Biochemist: The target is a KTSC domain-containing protein from Colwelliaceae: MPKIKIVHDRNTQDYARVRITNETREELLCYVAINGYKIKFRLPPLNSSKWYKATDTRFNSSHFSTWCDYMELYPQYQKKRF

The starting antibody Fv, numbered sequentially along each chain, is: VH: QVQLQESGPGLVKPSETLSLTCTVSGFSLNNYNAHWVRQAPGKGLEWLGVIYYDGDTDYNTPFTSRLTISVDTSKNQFSLKLSSVTAADTAVYYCAREFTQYFDHWGQGTLVTVSS VL: EIVLTQSPDFQSVTPKEKVTITCRASQSVGNDLHWYQQKPDQSPKLLIKHATTLQSGIPSRFSGSGSGTDFTLTINSLEAEDAATYYCQQSGDDPPTFGQGTKLEIK

A model of the two together, with the target as the first chain:
């Protein structure tokens, strides 16, 4: 598992949100999922993602599913648009 | 060699739009989040907003209606536009690169004065 | 919004003395607290990242400590070139915020 930091909080409009920081020197492929909706994104070395927020104020941090792995293991995504 | 350099007019009239450009070298804006921070004369530092490596933006709450940050990755430049300026917007404006949530490199800063 | 309160606002110090500057956050920021030095007419310069980690190229007389809400920047033996304003900055929650600054002068 790549070394990442996951932070959960709520924005000023009371939507739950998550941010992922890549603490490795390798590019990662990540996803964030909530309520059956899944977003995949690249996460450059030693950088933080934007906040990914829920669309409904009833969600909390436990409703997010997060995953990251080394992008080099997924060559089909290295040239794809996200 | 990581470098950031602010450019733009030093004098802007009230009610007009302040427009600045940060030209970066030694890294790609496709791979780093980049920020604008300002400092009124004799005052502390105030965060304005960020453009993420994927092109999305986020702005400090007081500025959400007036501030636009954009990027031109082919020129390795990102910009700030602040509309409807007043004397309260007089400040030194810095661009900065984010690295794991802290600002590791800063531009030299450019003073913008809002005056008639 | 997390408010960072630095202490003191201003300090006049003799070379070779130990200097301590504190930063208190209104809510916990974990270790997501960073220190910058700003000399007159210059941009800020990163000194300490993630509360305790010295940035490459920064003299070892600088150190940081703390976690959660209470943080300290220490200069073990002040040099004349350390005359500057020092800022803490948190990245534990949006928006990033800065302390009001601590100005150090020599003598």
């Amino acid at each position: 598992m790549p070394k990442i930091k996951i932070v959960h909080d709520r924005n000023t409009q009371d939507y739950a949100r998550v941010r992922i920081t890549n603490e490795t020197r390798e590019e990662l492929l990540c996803y964030v999922a909530i309520n059956g909706y899944k977003i995949k994104f690249r996460l450059p070395p030693l950088n933080s993602s934007k906040w990914y927020k829920a669309t409904d104020t009833r969600f909390n941090s436990s409703h997010f599913s997060t995953w990251c792995d080394y992008m080099e293991l997924y060559p089909q995504y290295q040239k794809k648009r996200f | 060699q990581v470098q950031l350099q602010e450019s733009g007019p030093g004098l802007v009239k009230p009610s007009e739009t302040l427009s600045l450009t940060c030209t970066v070298s030694g890294f790609s804006l496709n791979n780093y989040n980049a920020h604008w921070v300002r400092q009124a004369p004799g005052k502390g530092l105030e965060w304005l907003g960020v453009i993420y490596y994927d092109g999305d933006t986020d702005y400090n709450t007081p500025f959400t209606s007036r501030l636009t940050i954009s990027v031109d990755t082919s020129k390795n430049q990102f910009s700030l536009k602040l509309s409807s300026v007043t004397a309260a917007d007089t400040a030194v404006y810095y661009c900065a690169r984010e690295f794991t949530q802290y600002f590791d490199h800063w531009g030299q800063g450019t003073l913008v004065t809002v005056s008639s | 919004e997390i408010v960072l309160t630095q202490s003191p606002d201003f300090q006049s110090v003799t070379p070779k003395e130990k200097v301590t500057i504190t930063c208190r956050a209104s809510q916990s920021v974990g270790n997501d607290l960073h220190w910058y030095q700003q000399k007159p007419d210059q941009s800020p310069k990163l000194l300490i990242k993630h509360a305790t980690t010295l940035q490459s190229g920064i003299p070892s007389r600088f150190s940081g400590s703390g976690s959660g809400t209470d943080f300290t920047l220490t200069i073990n033996s002040l040099e004349a070139e350390d005359a500057a304003t020092y800022y803490c900055q948190q990245s534990g929650d949006d928006p990033p915020t800065f302390g009001q600054g601590t100005k150090l002068e020599i003598k």

Structural biologist: All the structures and outcomes here are computed rather than measured, so real binding may differ.

Biochemist: Heavy-chain Phe99, in CDR-H3, rests against the target's Leu46. Could tryptophan in its place give a tighter hold?

Structural biologist: No, the predicted hold is looser, so the starting design remains the incumbent. The mutant cannot be placed reliably on the target, which leaves excess bulk as only a guess.

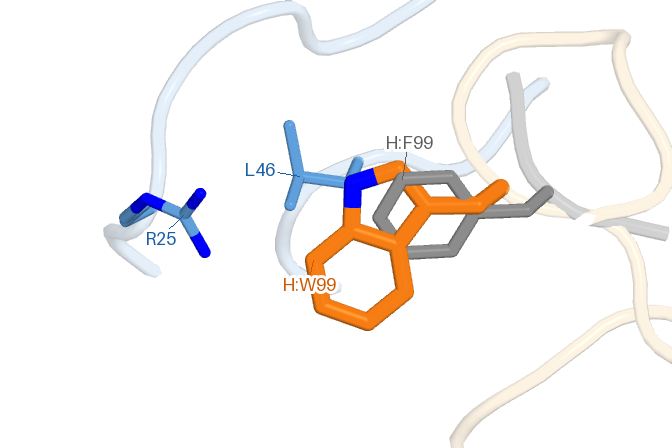
Tryptophan in place of heavy-chain Phe99 near target Arg25 and Leu46, with the old side chain gray, the new one orange and target residues blue. In every panel, a dashed line is a polar contact in that particular model; the discussion ignores those that don't recur across predictions.

Biochemist: Say we put tryptophan in place of heavy-chain Tyr32 in CDR-H1, and glycine, arginine and glutamate in place of Tyr52, Tyr53 and Asp54 in CDR-H2. Tyr32 grazes target Asn47, and Tyr52 lies against target Ser49 and Lys50. Tyr53 covers target Arg42, Leu43 and Pro44, hydrogen-bonding to Arg42's backbone, while Asp54 forms a salt bridge with target Lys50. Gain, loss or no real change?

Structural biologist: A predicted loss, and none is kept. No dependable binding arrangement emerges, and no single change can be blamed.

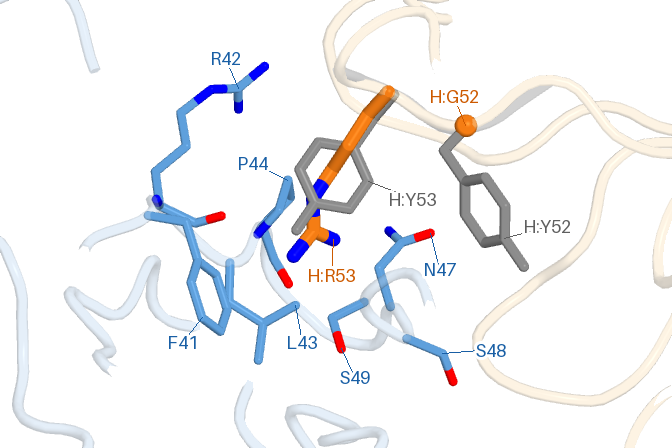
Arginine and glycine in place of heavy-chain Tyr53 and Tyr52, overlaid on the earlier pose near target Arg42, Pro44 and Ser49.

Biochemist: Light-chain Asp94, in CDR-L3, makes a salt bridge with target Arg19, and touches and hydrogen-bonds to target Trp51. Does glutamine in its place undermine what the incumbent does well?

Structural biologist: No, it is predicted to improve on it greatly, and becomes the incumbent. Gln94 gives up the salt bridge but keeps the Trp51 contacts, and adds packing and a backbone hydrogen bond with target Arg17. Heavy-chain Gln101 now leans on target Arg19, and light-chain Asn31 hydrogen-bonds to target Lys5. A longer, neutral side chain probably fits better between Arg17 and Trp51.

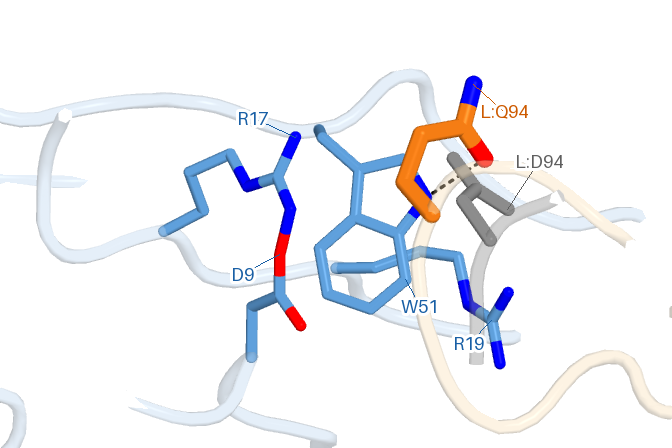
Glutamine in place of light-chain Asp94, with target Asp9, Arg17, Arg19 and Trp51.

Biochemist: Heavy-chain Asn31, in CDR-H1, hydrogen-bonds to target Arg42 and, through its backbone, to target Asn47. Gain, loss or no change from serine there?

Structural biologist: A computed loss, so asparagine stays. Serine keeps only the backbone bond, perhaps being too short to reach Arg42.

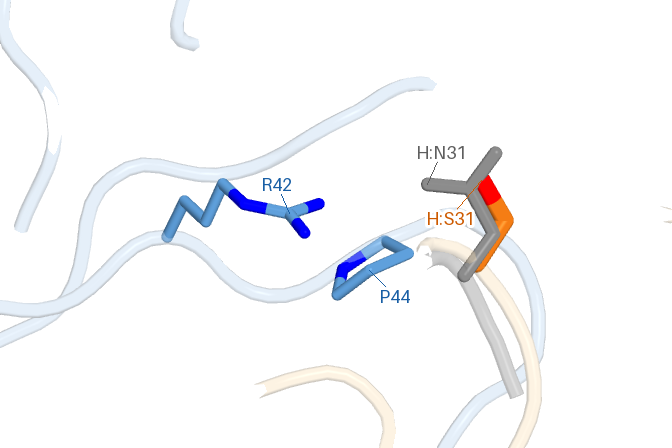
Serine in place of heavy-chain Asn31, near target Arg42 and Pro44.

Biochemist: Light-chain Asp32, in CDR-L1, forms a salt bridge with target Lys5. Could serine in its place tighten the hold?

Structural biologist: No, the modelled hold is far looser, and aspartate stays. Serine makes no lasting target contact, and light-chain Gln94 loses its hydrogen bond to target Trp51. In this design, the cost may extend beyond the salt bridge to the neighbouring loop.

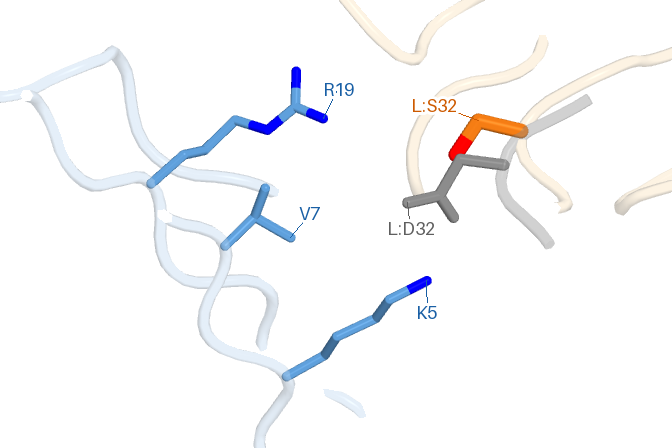
Serine in place of light-chain Asp32, near target Lys5, Val7 and Arg19.

Biochemist: Suppose we put tyrosine in place of heavy-chain Asn31, the partner of target Arg42 and Asn47. Does binding rise, fall or stay level?

Structural biologist: It is expected to stay level, so the incumbent stands. Tyrosine keeps the backbone bond to Asn47 and trades the Arg42 bond for contact with target Pro44, while heavy-chain Thr100 stops packing against target Leu46. The gains and losses may cancel.

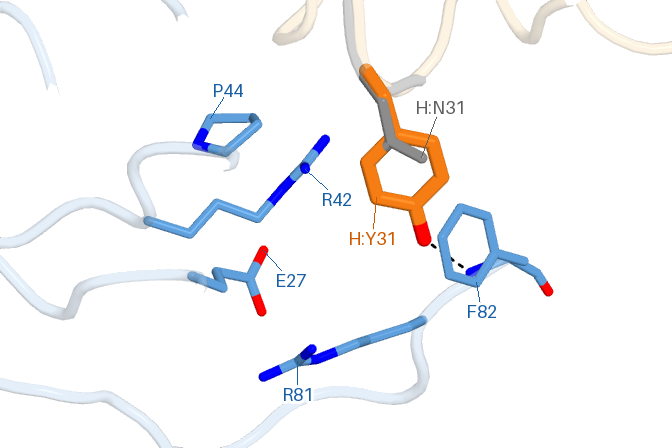
Tyrosine in place of heavy-chain Asn31, with target residues including Arg42 and Pro44.

Biochemist: Does leucine in place of heavy-chain Phe99, which sits against target Leu46, undermine the incumbent?

Structural biologist: No, it brings a large predicted improvement and is carried forward. Leucine still meets Leu46, and light-chain Asp32 gains a salt bridge with target Arg19. Since tryptophan fares worse, a smaller hydrophobic side chain may let the surrounding loops settle better.

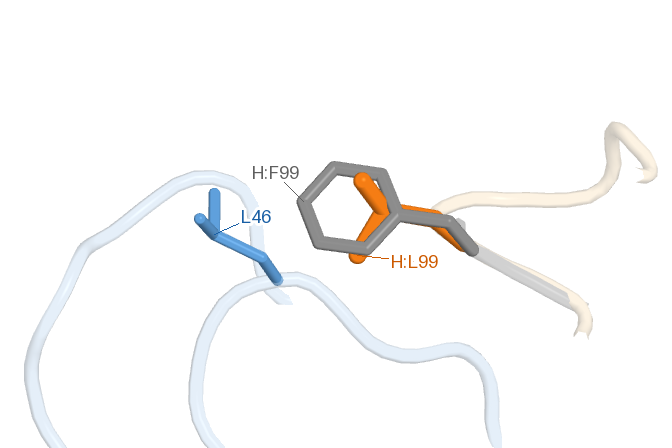
Leucine in place of heavy-chain Phe99, beside target Leu46.

Biochemist: Heavy-chain Gln101, in CDR-H3, hydrogen-bonds to target Arg19 and Thr21 and leans on that arginine. Gain, loss or no change from threonine?

Structural biologist: A predicted gain, making this mutant the incumbent. Threonine keeps the packing against Arg19 without the hydrogen bonds. The contacts alone don't explain the benefit, though a shorter side chain may cost less to hold still.

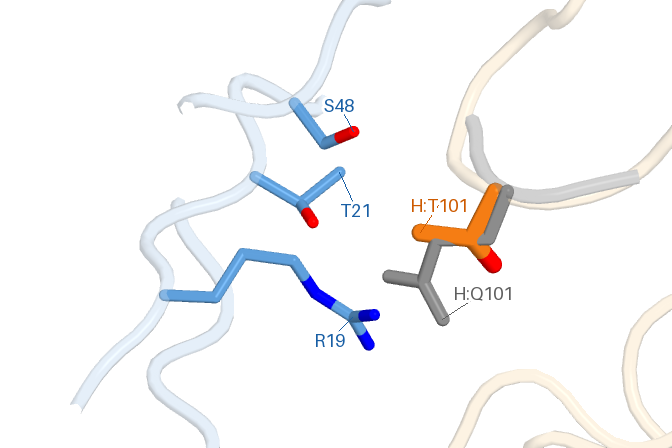
Threonine in place of heavy-chain Gln101, with target Arg19, Thr21 and Ser48.

Biochemist: Heavy-chain Tyr53 covers target Arg42, Leu43 and Pro44 and bonds to Arg42's backbone. Could tryptophan grip more tightly?

Structural biologist: No, the computed grip is looser, so tyrosine stays. Tryptophan spreads onto target Ser48 and Ser49 as well, but the hydrogen bond disappears, as does the salt bridge from heavy-chain Asp54 to target Lys50. Extra surface apparently cannot repay those polar losses.

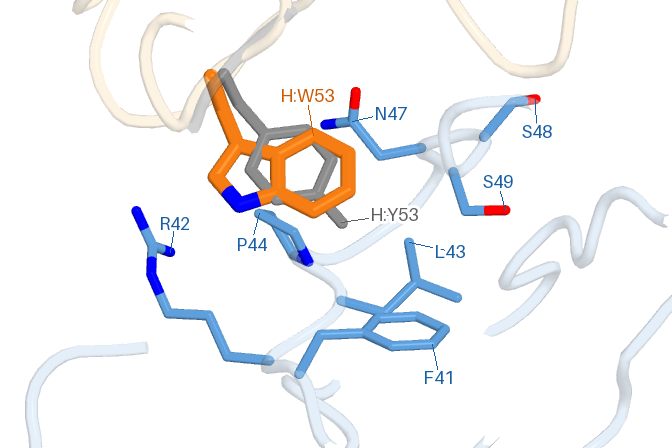
Tryptophan in place of heavy-chain Tyr53, near target Arg42, Leu43, Pro44, Ser48 and Ser49.

Biochemist: Heavy-chain Thr100 touches target Thr21 and Leu46, pairing backbone to backbone with the latter. Say we engineer leucine there. Gain, loss or no real change?

Structural biologist: No real change is predicted, and the incumbent stands. Leucine keeps the Leu46 contacts and exchanges Thr21 for target Glu23. The backbone bond needs no particular side chain, which may explain the tolerance.

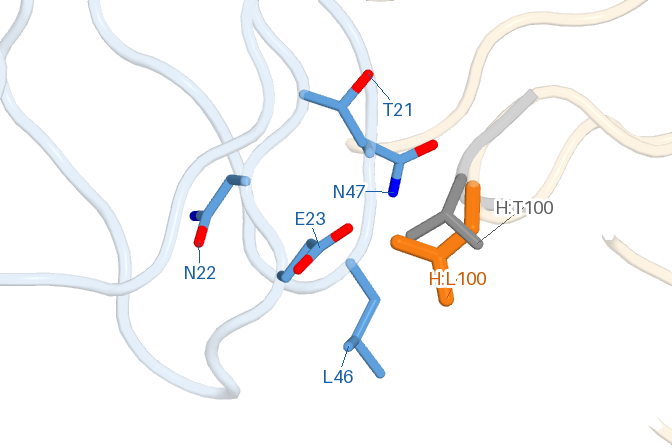
Leucine in place of heavy-chain Thr100, near target Thr21, Glu23 and Leu46.

Biochemist: Now combine leucine in place of heavy-chain Thr100 with threonines in place of heavy-chain Asn30 and Glu98, and serine in place of light-chain Asp93. Asn30's backbone bonds to target Arg42, and Glu98 brushes target Asn47 and Ser48. Asp93 forms a salt bridge with target Arg17 but sits near the like charge of target Asp9. Does this set undermine the incumbent?

Structural biologist: No, it is predicted to build on it, and all four changes are kept. Thr30 retains the backbone bond, Thr98 only skims Asn47, and Leu100 contacts target Thr21, Glu23 and Leu46, although heavy-chain Leu99 leaves Leu46. Ser93 gives up the salt bridge to touch and hydrogen-bond to Asp9, which also bonds to the backbone of light-chain Gln94. Relief of charge repulsion is plausible, but only Leu100 has been examined alone, so no single change earns the credit.

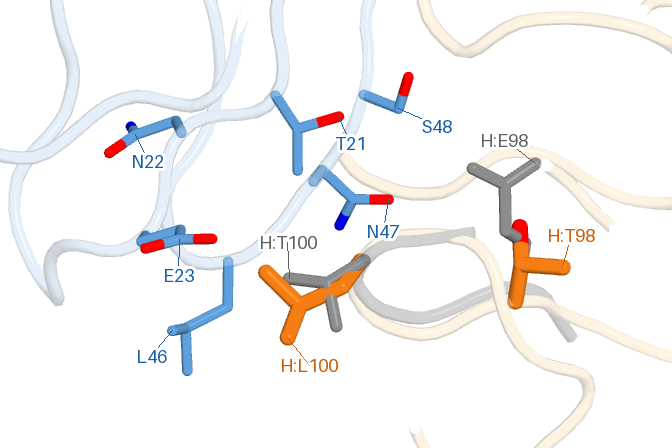
Leucine and threonine in place of heavy-chain Thr100 and Glu98, near target Thr21, Glu23, Leu46 and Asn47.

Biochemist: In this incumbent, heavy-chain Asn31 still bonds to target Arg42 and Asn47. Gain, loss or no change from serine now?

Structural biologist: Essentially no change in the prediction, so asparagine stays. Serine again keeps only the backbone bond, but heavy-chain Asn33 gains a hydrogen bond to Asn47, possibly compensating this time.

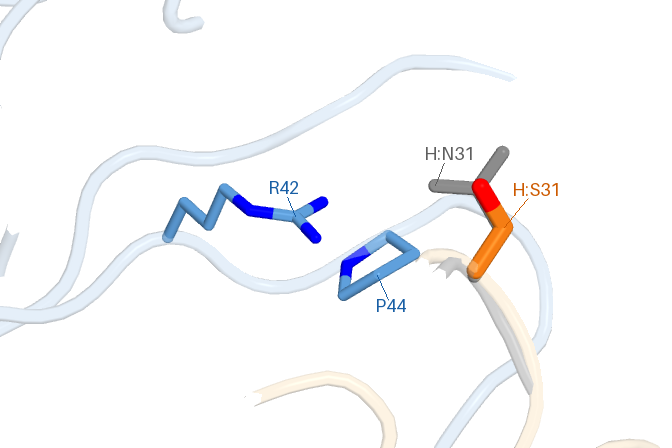
Serine in place of heavy-chain Asn31, beside target Arg42 and Pro44.

Biochemist: Light-chain Ser91, in CDR-L3, bonds through its backbone to target Arg19. Could threonine give a tighter hold?

Structural biologist: No, the modelled hold stays similar, and serine remains. The backbone bond survives, probably indifferent to the added methyl group. In the heavy chain, Leu100 gains a backbone hydrogen bond to target Ser48, while Thr101 loses its packing against Arg19.

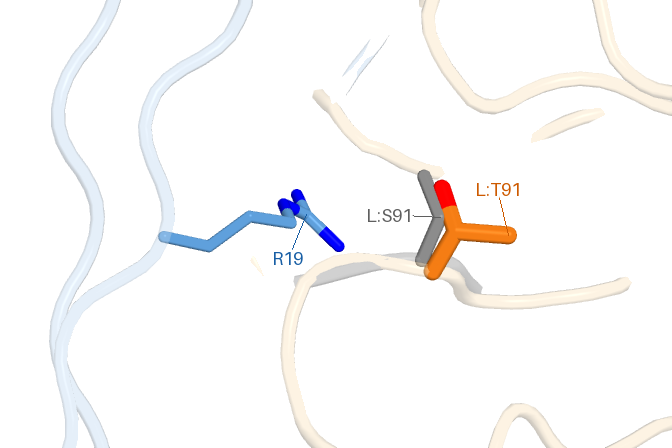
Threonine in place of light-chain Ser91, beside target Arg19.

Biochemist: Light-chain Asp32 now forms salt bridges with target Lys5 and Arg19. Say glutamate takes its place. Better, worse or much the same?

Structural biologist: Much the same, as computed, so it is not adopted. Glutamate preserves the salt bridges and adds packing against Lys5, suggesting room for a longer acid. Heavy-chain Leu100 and Thr101 show the same contact shifts as in the previous mutant.

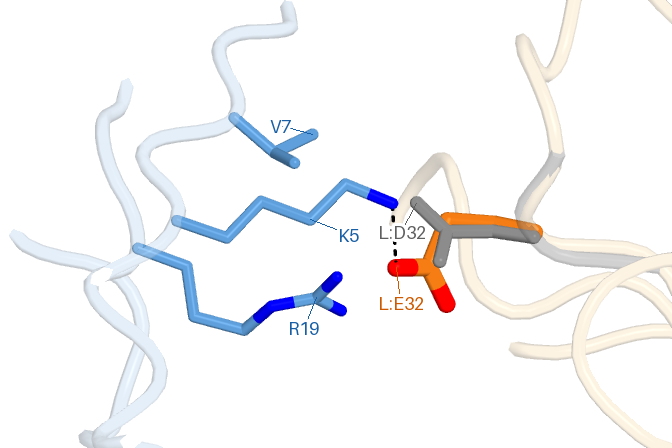
Glutamate in place of light-chain Asp32, near target Lys5, Val7 and Arg19.

Biochemist: Does glycine in place of that same Asp32, the partner of Lys5 and Arg19, undermine the incumbent?

Structural biologist: No, it is predicted to keep pace, though aspartate stays. Glycine has no stable target contact, and the same heavy-chain shifts recur. The contacts don't explain why serine costs so much and glycine so little. The intervening changes may have reduced reliance on this position.

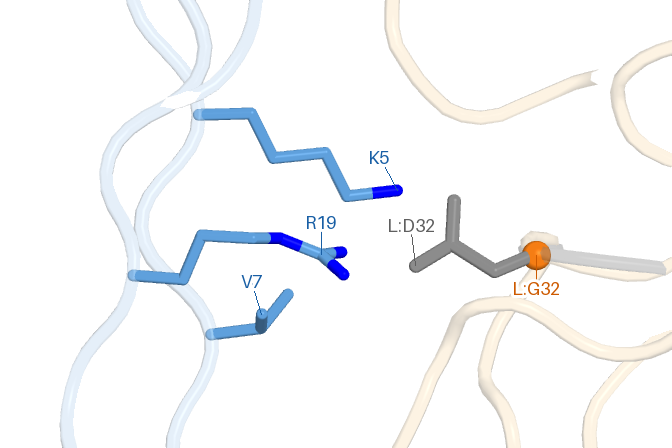
Glycine in place of light-chain Asp32, near target Lys5, Val7 and Arg19.

Biochemist: Gain, loss or no change from aspartate in place of heavy-chain Asn31, with its hydrogen bonds to target Arg42 and Asn47?

Structural biologist: No appreciable change is expected, and the incumbent stands. Aspartate keeps the backbone bond and forms a salt bridge with Arg42. The cost of stripping water from the charge may offset that attraction.

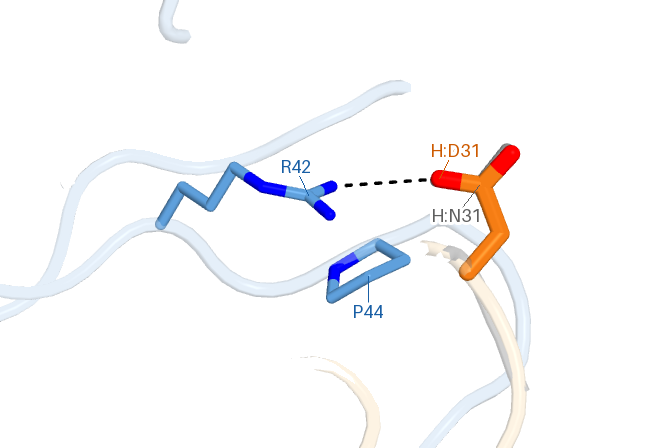
Aspartate in place of heavy-chain Asn31, near target Arg42 and Pro44.

Biochemist: Heavy-chain Tyr52 lies against target Ser49 and Lys50. Could arginine there tighten the hold?

Structural biologist: No, the predicted hold is similar, and tyrosine stays. Arginine touches Lys50, but heavy-chain Asp54 and Asp56 lose their salt bridges to that lysine. New hydrogen bonds to target Ser48, from heavy-chain Asn33 and the heavy-chain Leu100 backbone, may make up the difference.

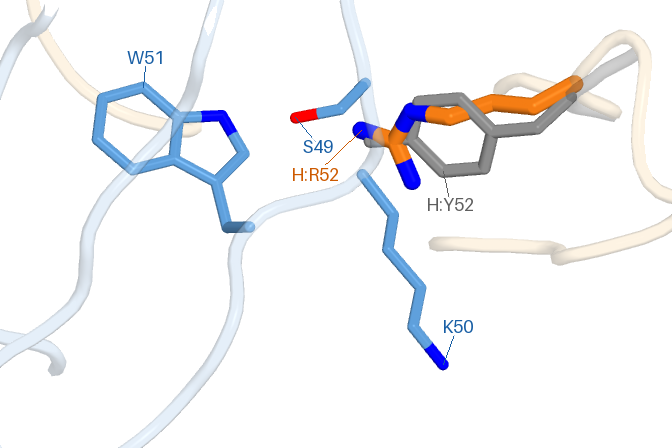
Arginine in place of heavy-chain Tyr52, near target Ser49, Lys50 and Trp51.

Biochemist: Which design ranks highest overall?

Structural biologist: The one with heavy-chain Thr30, Thr98, Leu99, Leu100 and Thr101, plus light-chain Ser93 and Gln94. Its interface is confidently modelled, and it is predicted to be far better than the start: VH: QVQLQESGPGLVKPSETLSLTCTVSGFSLTNYNAHWVRQAPGKGLEWLGVIYYDGDTDYNTPFTSRLTISVDTSKNQFSLKLSSVTAADTAVYYCARTLLTYFDHWGQGTLVTVSS VL: EIVLTQSPDFQSVTPKEKVTITCRASQSVGNDLHWYQQKPDQSPKLLIKHATTLQSGIPSRFSGSGSGTDFTLTINSLEAEDAATYYCQQSGSQPPTFGQGTKLEIK

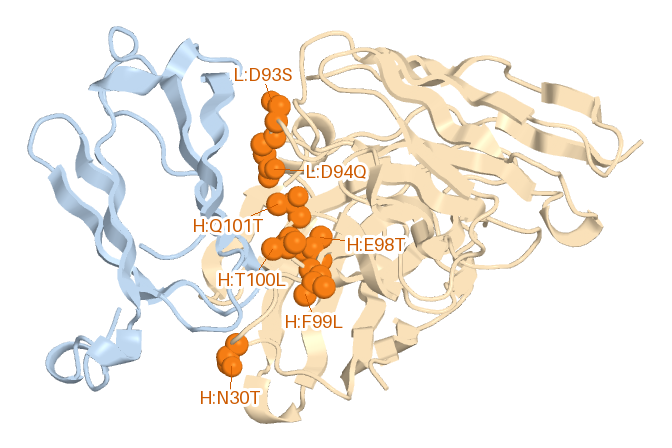
The final complex, with the target pale blue, the binder pale orange and side chains that differ from the start as orange spheres.

Biochemist: So what does this target want from a binder?

Structural biologist: The predictions most clearly favor glutamine at light-chain 94, against target Arg17 and Trp51, and modest side chains in CDR-H3: leucine rather than an aromatic at heavy-chain 99, and threonine at 101 against target Arg19. Between them, the backbone of position 100 pairs with target Leu46. They also favor tyrosine at heavy-chain 53, along target Arg42 to Pro44, with nearby aspartates meeting target Lys50. A neutral residue facing target Asp9 may help, though that evidence comes from combined changes.

They argue against tryptophan at heavy-chain 53 or 99. An acid at light-chain 32 and asparagine at heavy-chain 31 look like sound defaults whose importance seems to depend on the rest of the design. An added salt bridge or a broader contact does not by itself ensure better predicted binding.